# A nanobody meets a translation initiation factor 3 domain

Consider a lysine on a helix, its positive charge surrounded by an isoleucine, a methionine and an aspartate, with strands and a loop nearby. That was our site, on a translation initiation factor 3 C-terminal domain-containing protein from a marine metagenome.

The target sequence: MEVGPGMKPPVCKIVDYGKLKYEEKKKQQQSKKKQHVVKLKEIRLRPRIDEHDLMTKLNRGRKFLEDGAKLKITLMFRGRELSRIDLGKLVMDRVLEELADVAEVEKDIPLEGRRMSIILNAK

The starting nanobody: QVQLVESGGGLVQAGGSLRLSCAASGNIRSIWFMGWYRQTPGSQRELVATIAGLDPDYAGNTNYVDSVKGRFTISGDNAKNTVYLQMSSLKPEDTAVYYCNLYGRTIGSSPLEDYWGQGTQVTVSS

The two are predicted to dock like this:
Amino acid sequence: MEVGPGMKPPVCKIVDYGKLKYEEKKKQQQSKKKQHVVKLKEIRLRPRIDEHDLMTKLNRGRKFLEDGAKLKITLMFRGRELSRIDLGKLVMDRVLEELADVAEVEKDIPLEGRRMSIILNAK
Amino acid sequence: QVQLVESGGGLVQAGGSLRLSCAASGNIRSIWFMGWYRQTPGSQRELVATIAGLDPDYAGNTNYVDSVKGRFTISGDNAKNTVYLQMSSLKPEDTAVYYCNLYGRTIGSSPLEDYWGQGTQVTVSS
């Protein structure tokens, strides 16, 4: 049995993204060499997040990583969403796929209560 | 490497019960999900049940395909890295090869990956 269709194509409008990406690359190179304090940024996701919202949050997460921060990605399960842990797996697989070029996994935090998380380090 | 060893399959009459076990071993760093899938010839592998967080303190977050709800129960034993599938009120349409699955990470910097057992045959006769 396959999961049914219903996904919309992603609509990711990157306003000034190219300019920001260029500037962040240069800043990131210097932070990489002289970094003493690494900020931890967190992005929270739901298992039923739609494609547009997911890409918006991942683009923000990408910028955090490009700035040299650690990124915590947390899946928050609410109530009946606990019956769809499989959707959480799909979202987390997508997160790792989309951020693979800028991040590597530091730590897994398997399900605790209603949350599961990963912590990513900037490459 | 990760090994998953299933047991408990076999032949049973309709209405009967079976209990499947799956023990995971190897260089496991973390287990995100374990579960059971099943497959008949010519079909895709179908999710049967999953459990996340084998920690007894969190009472296992479970998920089931609709056709087995109320008849099958998945449970886990974190100390043994083992998952169980209690199957009751079995029907001929439950006949399939049942595969254990682990979604997790090995020791080191490996990615999150799926690992699969070799499968155990469940046959429900009418």
């Amino acid at each position: 049995m396959e999961v049914g269709p219903g996904m919309k194509p992603p609509v990711c409008k990157i306003v000034d993204y190219g300019k920001l990406k260029y500037e962040e690359k240069k800043k990131q190179q210097q932070s990489k060499k002289k970094q003493h304090v690494v900020k931890l940024k967190e992005i929270r996701l739901r298992p039923r997040i739609d494609e547009h919202d997911l890409m918006t949050k991942l683009n923000r997460g990408r910028k955090f990583l490009e700035d040299g921060a650690k990124l915590k990605i947390t899946l928050m399960f609410r109530g009946r969403e606990l019956s769809r842990i499989d959707l959480g797996k799909l979202v987390m697989d997508r997160v790792l796929e989309e951020l693979a070029d800028v991040a590597e996994v530091e730590k897994d935090i398997p399900l605790e209560g209603r949350r599961m998380s990963i912590i990513l380090n900037a490459k | 490497q990760v090994q998953l060893v299933e047991s408990g399959g076999g032949l049973v009459q309709a209405g009967g019960s079976l209990r499947l076990s799956c023990a995971a071993s190897g260089n496991i760093r973390s287990i995100w999900f374990m579960g059971w899938y099943r497959q008949t010839p010519g079909s895709q592998r179908e999710l049967v049940a999953t459990i996340a967080g084998l920690d007894p303190d969190y009472a296992g977050n479970t998920n089931y395909v609709d056709s087995v709800k109320g008849r099958f129960t998945i449970s886990g034993d974190n100390a043994k890295n083992t998952v169980y599938l209690q199957m009751s009120s079995l029907k001929p349409e439950d006949t399939a090869v049942y595969y254990c699955n682990l979604y997790g990470r090995t020791i080191g910097s490996s990615p999150l990956e799926d690992y699969w057992g070799q499968g155990t045959q469940v046959t429900v006769s009418s």

Every structure and binding verdict here came from computation, not experiment. A script chose the mutations, and each design was compared with its parent, the best design up to that point. Numbering runs sequentially along each chain and follows no antibody scheme. We began without a reliable model of how the nanobody sat on the target.

## 1. Position 105

The first mutation, p.Arg105Glu in CDR3, was predicted to diminish binding. It reversed a charge, but neither version settled convincingly on the target, so contacts could not explain the decline. The starting design remained the parent.

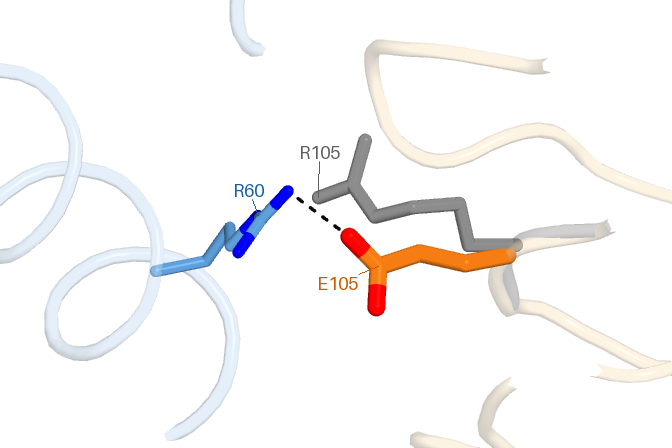
Here is p.Arg105Glu near target Arg60, the old binder laid onto the new pose, with the old side chain gray, the new one orange and target residues blue. In every panel, a dashed line is a polar contact in that particular model; only those that persist from model to model count as bonds in the text.

## 2. Positions 108 and 112

Together, p.Gly108Thr and p.Leu112Phe in CDR3 came out ahead in the prediction. A credible pose emerged, with the binder's Phe112 against target Leu96 and Ile118, while its Thr108 made no lasting contact. The ring may have suited that hydrophobic patch, or threonine may have stiffened the loop; the pair could not be separated. This became the parent.

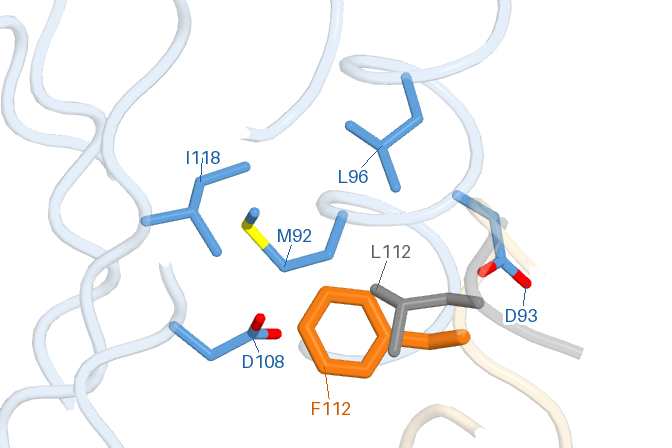
The p.Leu112Phe mutation is shown with target Met92, Leu96 and Ile118.

## 3. Position 32

In CDR1, p.Trp32Leu was predicted to boost binding greatly. Tryptophan had spread across target Met92, Pro110, Met116, Ser117 and Ile118. Leucine kept only Met116 of these, but its backbone formed a hydrogen bond with that of target Leu111.

Elsewhere, the binder's Phe33 gained target Leu111, and its Tyr37 met target Ile85 and hydrogen-bonded to Lys89, although its Asn63 left target Ser83. Removing bulk probably let the surfaces seat more closely. We carried this design forward.

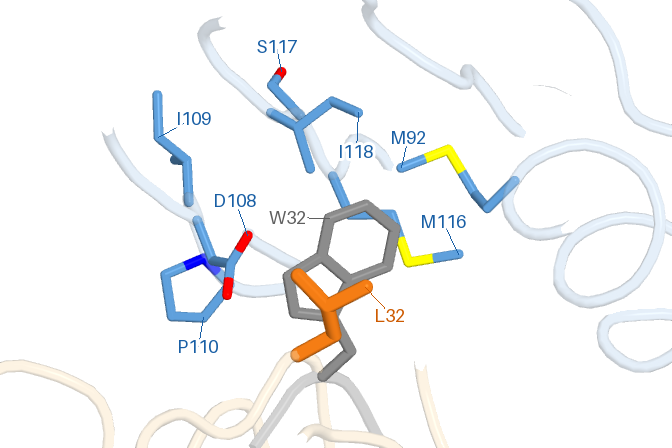
This view shows p.Trp32Leu beside target Met92, Pro110, Met116 and Ile118.

## 4. Positions 32 and 103

Combining p.Leu32Asp with p.Tyr103Ile was predicted to be severely damaging, and no reliable pose remained. The binder's Leu32 had rested on target Met116, a poor neighbour for a charge. Its CDR3 Tyr103 had lain against target Lys89, hydrogen-bonding to that residue's backbone and to Asp93, which isoleucine's side chain cannot do. Either mutation could have been responsible.

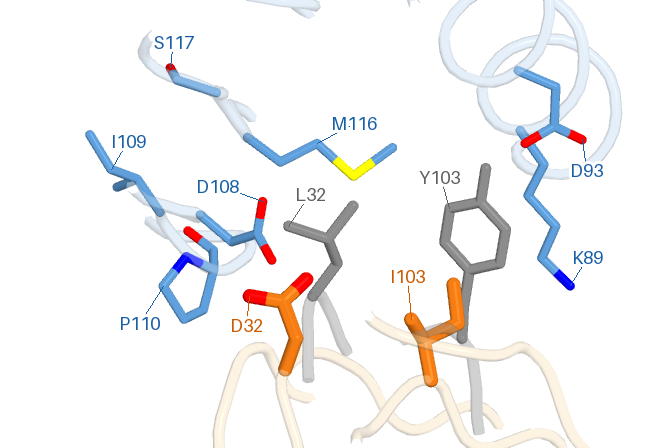
Laid onto the parent's pose, p.Leu32Asp and p.Tyr103Ile appear with target Lys89, Asp93 and Met116.

## 5. Position 107

The CDR3 mutation p.Ile107Thr was predicted to be harmless, with no real gain. Neither side chain held a steady contact, which probably explained the tolerance. The binder's Val65 picked up target Ser83, while its Asn101 and Tyr103 lost hydrogen bonds to target Lys89 without evident net cost. We kept the parent.

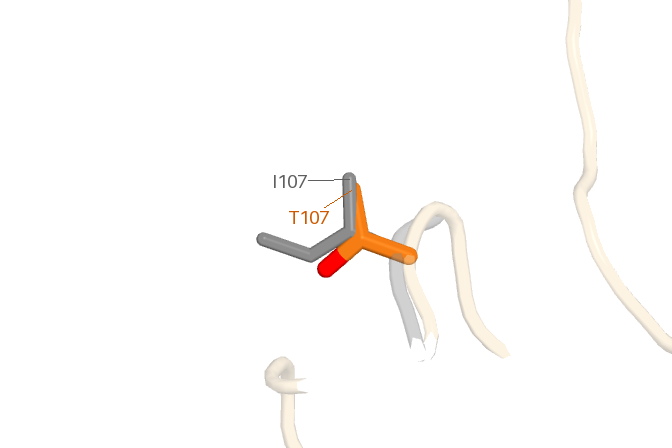
For p.Ile107Thr, no target residue lies close enough to be drawn.

## 6. Positions 30 and 58

With p.Ser30Lys and p.Tyr58Lys, the design fell far behind in the prediction and had no dependable pose. The binder's Ser30, in CDR1, had hydrogen-bonded to target Asp108, and its Tyr58, in CDR2, had leaned on target Pro110. A lysine near an aspartate sounds attractive, but complementary charge did not rescue this pair.

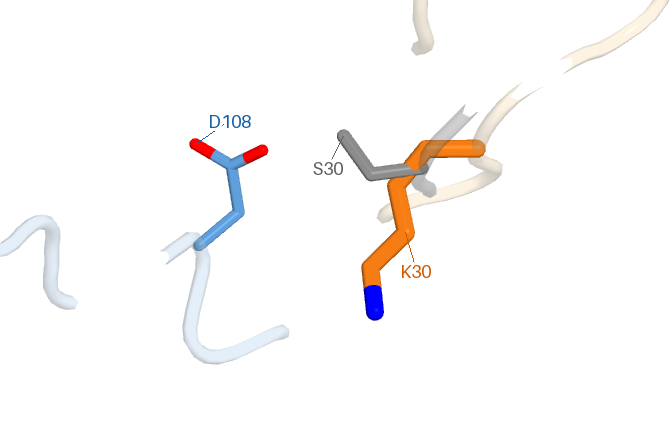
The p.Ser30Lys mutation is drawn with target Asp108.

## 7. Positions 33 and 103

The pair p.Phe33Leu and p.Tyr103Phe was predicted to be very harmful, leaving the docking uncertain. The binder's Phe33, in CDR1, had bridged target Ile85, Lys89, Leu111 and Met116, a space that leucine might underfill. Phenylalanine at binder position 103 lacked tyrosine's hydrogen-bonding hydroxyl. Both substitutions looked conservative, and we could not divide the blame.

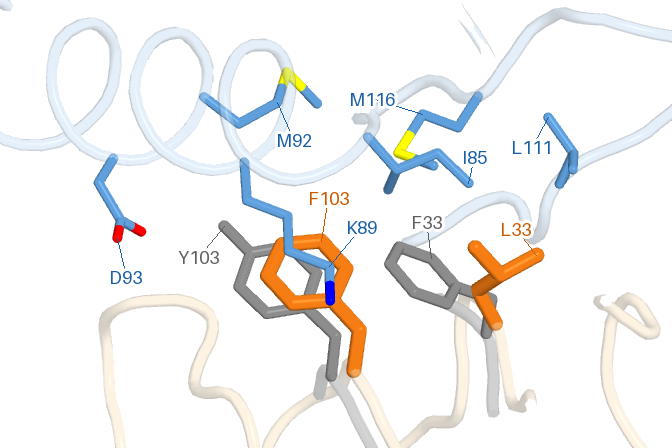
Target Ile85, Lys89, Asp93, Leu111 and Met116 accompany p.Phe33Leu and p.Tyr103Phe.

## 8. Positions 33 and 105

Introducing p.Phe33Trp and p.Arg105Ser was predicted to diminish binding sharply. The pose was no longer trustworthy. Tryptophan may have crowded the space that the binder's Phe33 had occupied. Meanwhile, its Arg105 had touched target Val105 and formed a salt bridge with target Asp108, which short, neutral serine could not reproduce.

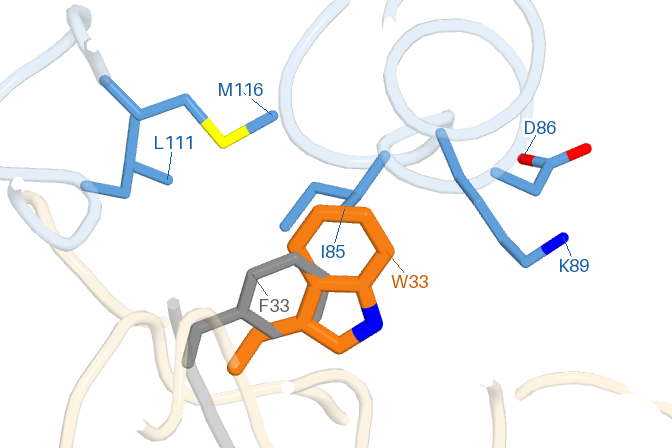
Here p.Phe33Trp is seen with target Ile85, Lys89, Leu111 and Met116.

## 9. Positions 32 and 58

The prediction put p.Leu32Met with p.Tyr58Val far behind the parent. The binder's Met32 kept the backbone hydrogen bond and target Met116, and added target Asp108, Ile109 and Pro110. But its Val58 lost tyrosine's hold on Pro110, and its Tyr37, Thr50 and Asn101 lost target Ile85, Leu111 and Lys89, respectively. Notice that a residue can gain neighbours while the whole interface suffers.

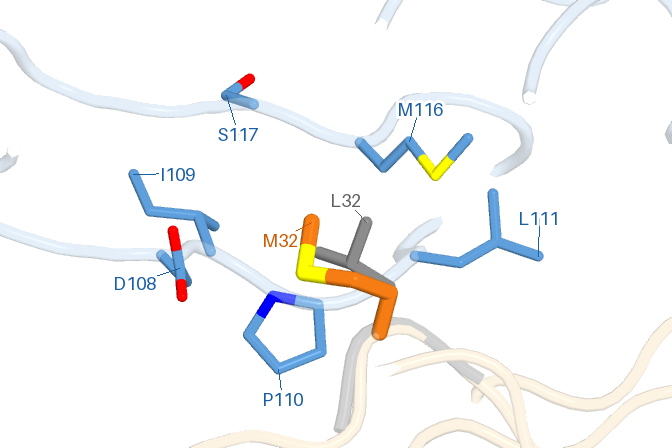
With the old binder laid onto the new pose, p.Leu32Met appears near target Asp108, Ile109, Pro110 and Met116.

## 10. Positions 30 and 114

Two prolines, p.Ser30Pro and p.Asp114Pro, were predicted to be highly damaging. No convincing pose survived. The first removed the binder's hydroxyl beside target Asp108; the second removed a CDR3 salt bridge to target Lys89. Proline also restricts the backbone, so distorted loops were another possible cause.

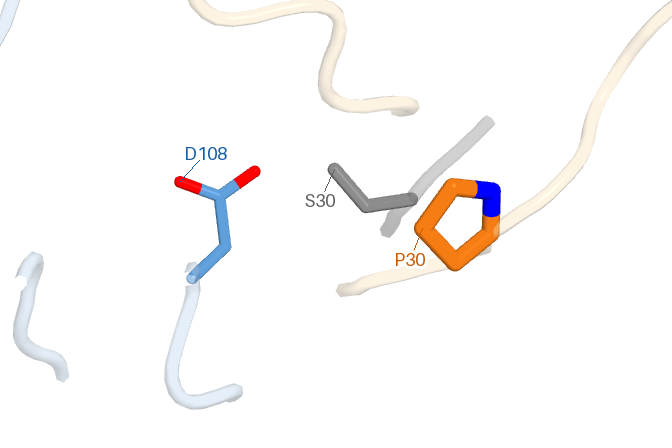
Laid onto the parent's pose, p.Ser30Pro is shown beside target Asp108.

## 11. Position 30

On its own, p.Ser30Ile was predicted to be very harmful, again leaving no reliable pose. Isoleucine is branched and cannot replace serine's side-chain hydrogen bond to target Asp108. Together with the less decisive lysine and proline designs, this suggested a need for something small and polar here.

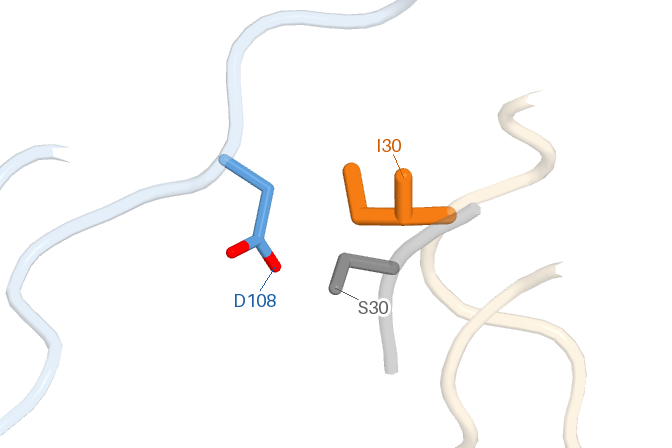
This close-up shows p.Ser30Ile and target Asp108.

## 12. Position 111

At CDR3, p.Pro111Trp came out far behind in the prediction. Proline had only grazed target Leu96. Tryptophan engaged a broad patch including target Val95, Leu96, Leu99 and Leu120, and hydrogen-bonded to the backbone of target Ala103.

However, the pose shifted. Despite some new contacts elsewhere, the binder's Leu32 lost its backbone hydrogen bond, its Ser30 lost packing against target Asp108, and its Tyr37 left target Ile85. Accommodating the large ring apparently unseated the rest of the interface.

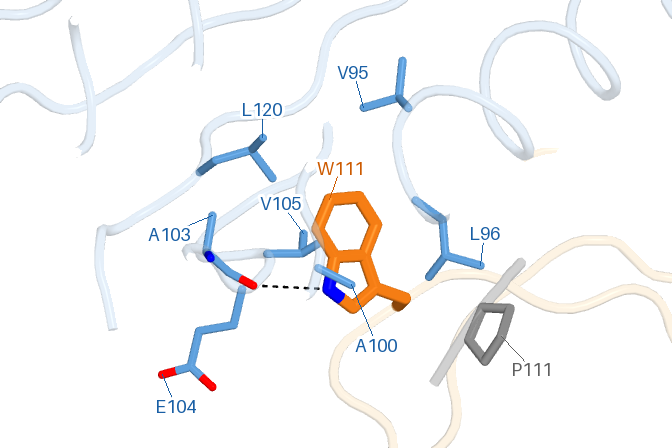
The p.Pro111Trp mutation appears among target Val95, Leu96, Ala103 and Leu120.

## 13. Positions 33 and 101

A steep drop in binding was predicted for p.Phe33Tyr with p.Asn101Gly, and the pose became uncertain. Tyrosine added a hydroxyl to the binder's ring in largely hydrophobic surroundings. Glycine removed the CDR3 asparagine's hydrogen bond to target Lys89, although design 5 had lost that bond harmlessly. The hydroxyl or a looser loop could have mattered more.

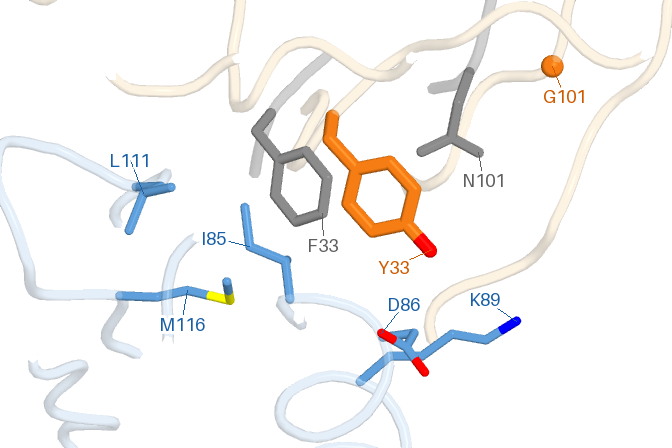
Here are p.Phe33Tyr and p.Asn101Gly with target Ile85, Asp86, Lys89 and Leu111.

## 14. Positions 52 and 108

The mutations p.Ala52Met and p.Thr108Leu were predicted to be strongly damaging, with no credible pose. The binder's Ala52, in CDR2, had just brushed target Pro110 and Leu111, and its Thr108 had skimmed target Val105. Both replacements were larger, so crowding was plausible: a light contact need not mean spare room.

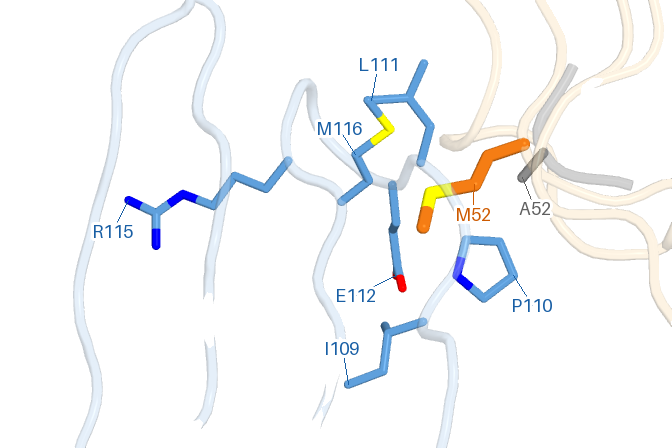
Laid onto the parent's pose, p.Ala52Met faces target Pro110, Leu111 and Glu112.

## 15. Position 58

Taken alone, p.Tyr58Lys was predicted to diminish binding greatly. The pose was lost along with the ring's contact with target Pro110, so this mutation could have sufficed to undo design 6. Aromatic rings stack well against proline, which might explain why neither lysine nor, in design 9, valine served as a replacement.

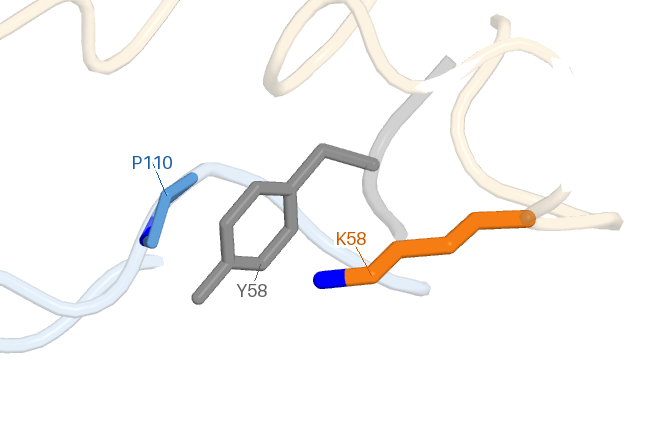
The p.Tyr58Lys variant is laid onto the parent's pose beside target Pro110.

## 16. Positions 111 and 112

The combination of p.Pro111Arg and p.Phe112Ile was predicted to be advantageous. The binder's Arg111 lightly touched target Asp93, Leu96 and Glu97, with no salt bridge. Its Ile112 retained target Met92 and Leu96 but gave up phenylalanine's contacts with Asp108 and Ile118.

The binder's Leu32 gained target Asp108, and its Tyr103 gained target Met116 while losing both hydrogen bonds. Its Lys69 also no longer sat near the like-charged target Arg114. Better seating or friendlier charges may have helped, though neither mutation was isolated. This became the parent.

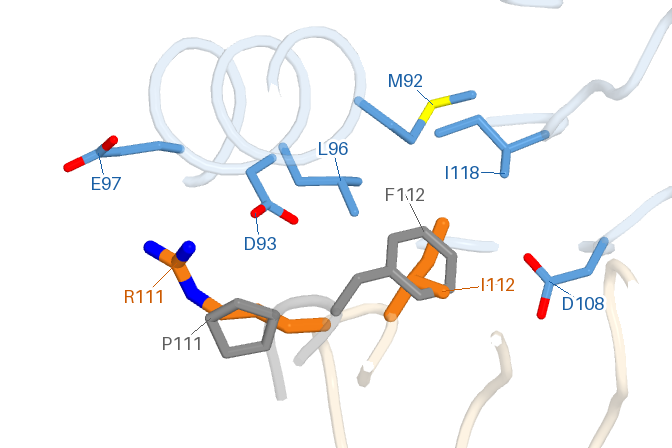
The p.Phe112Ile and p.Pro111Arg mutations are shown with target Met92, Asp93, Leu96 and Glu97.

## 17. Position 31

In CDR1, p.Ile31Asn was predicted to be very harmful. Both side chains made only glancing contact with target Pro110, so the local picture explained little. Farther away, the binder's Tyr58 lost target Glu112, its Ile112 lost target Met92, and its Lys69 again approached target Arg114. Isoleucine may have been supporting the loop's shape.

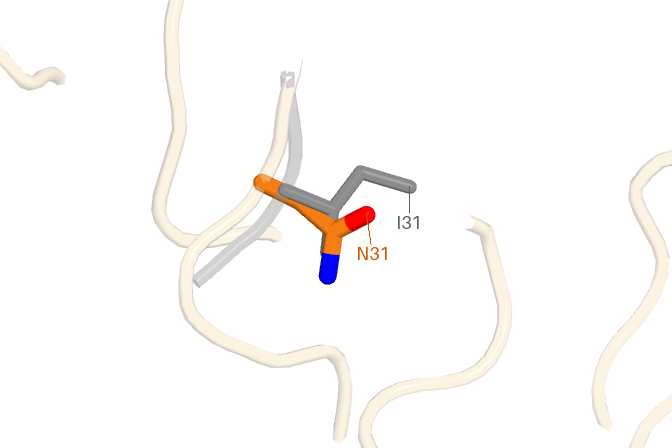
The p.Ile31Asn mutation is drawn without target residues, none being close enough.

## 18. Position 111

The mutation p.Arg111His was predicted to be tolerated, leaving binding about level. Histidine kept only a faint touch on target Leu96, and the binder's Tyr58 lost target Glu112. Arginine's proximity to target Asp93 and Glu97 therefore seemed dispensable. The parent stayed.

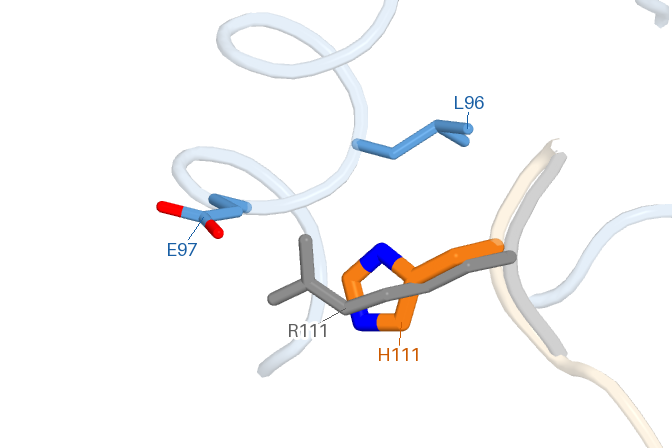
With the old binder laid onto the new pose, p.Arg111His appears beside target Leu96 and Glu97.

## What this target asked of a binder

Design 16 was the overall best, with a confidently modelled interface and predicted binding far above the start. It carried p.Trp32Leu, p.Gly108Thr, p.Pro111Arg and p.Leu112Ile.

Its sequence: QVQLVESGGGLVQAGGSLRLSCAASGNIRSILFMGWYRQTPGSQRELVATIAGLDPDYAGNTNYVDSVKGRFTISGDNAKNTVYLQMSSLKPEDTAVYYCNLYGRTITSSRIEDYWGQGTQVTVSS

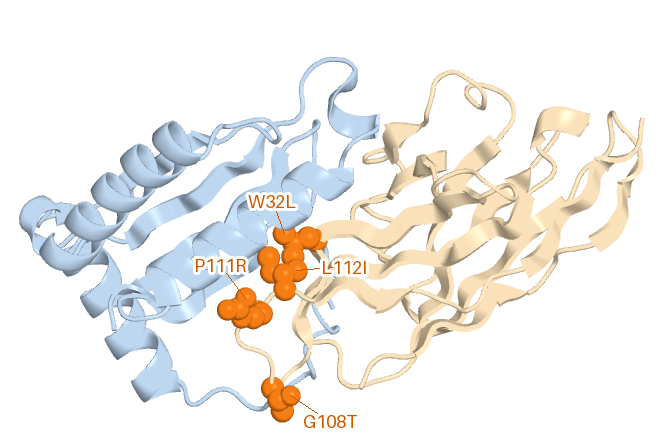
The final complex shows the target in pale blue, the binder in pale orange, and side chains that differ from the start as orange spheres.

The predictions favored a fitted hydrophobic centre. On the binder, that meant leucine at 32, against target Met116 and sharing a backbone hydrogen bond with target Leu111, and phenylalanine at 33, spanning target Ile85, Lys89, Leu111 and Met116. They also favored the binder's Tyr58 ring on target Pro110 and a hydrophobic residue at 112 against target Met92 and Leu96.

Around that centre, two target charges had partners. Asp108 met the binder's small, polar Ser30 and positive Arg105. Lys89 met its polar Asn101, aromatic Tyr103 and negative Asp114. Support for keeping binder positions 33, 101, 103, 105 and 114 came mainly from paired mutations, so their individual importance remained uncertain.

The models left some freedom at binder positions 107, for isoleucine or threonine, and 111, for arginine or histidine. They disfavored tryptophan at 32 or 111, isoleucine at 30, asparagine at 31 and lysine at 58. Above all, they favored side chains that let the whole interface settle over those that merely touched more of the target.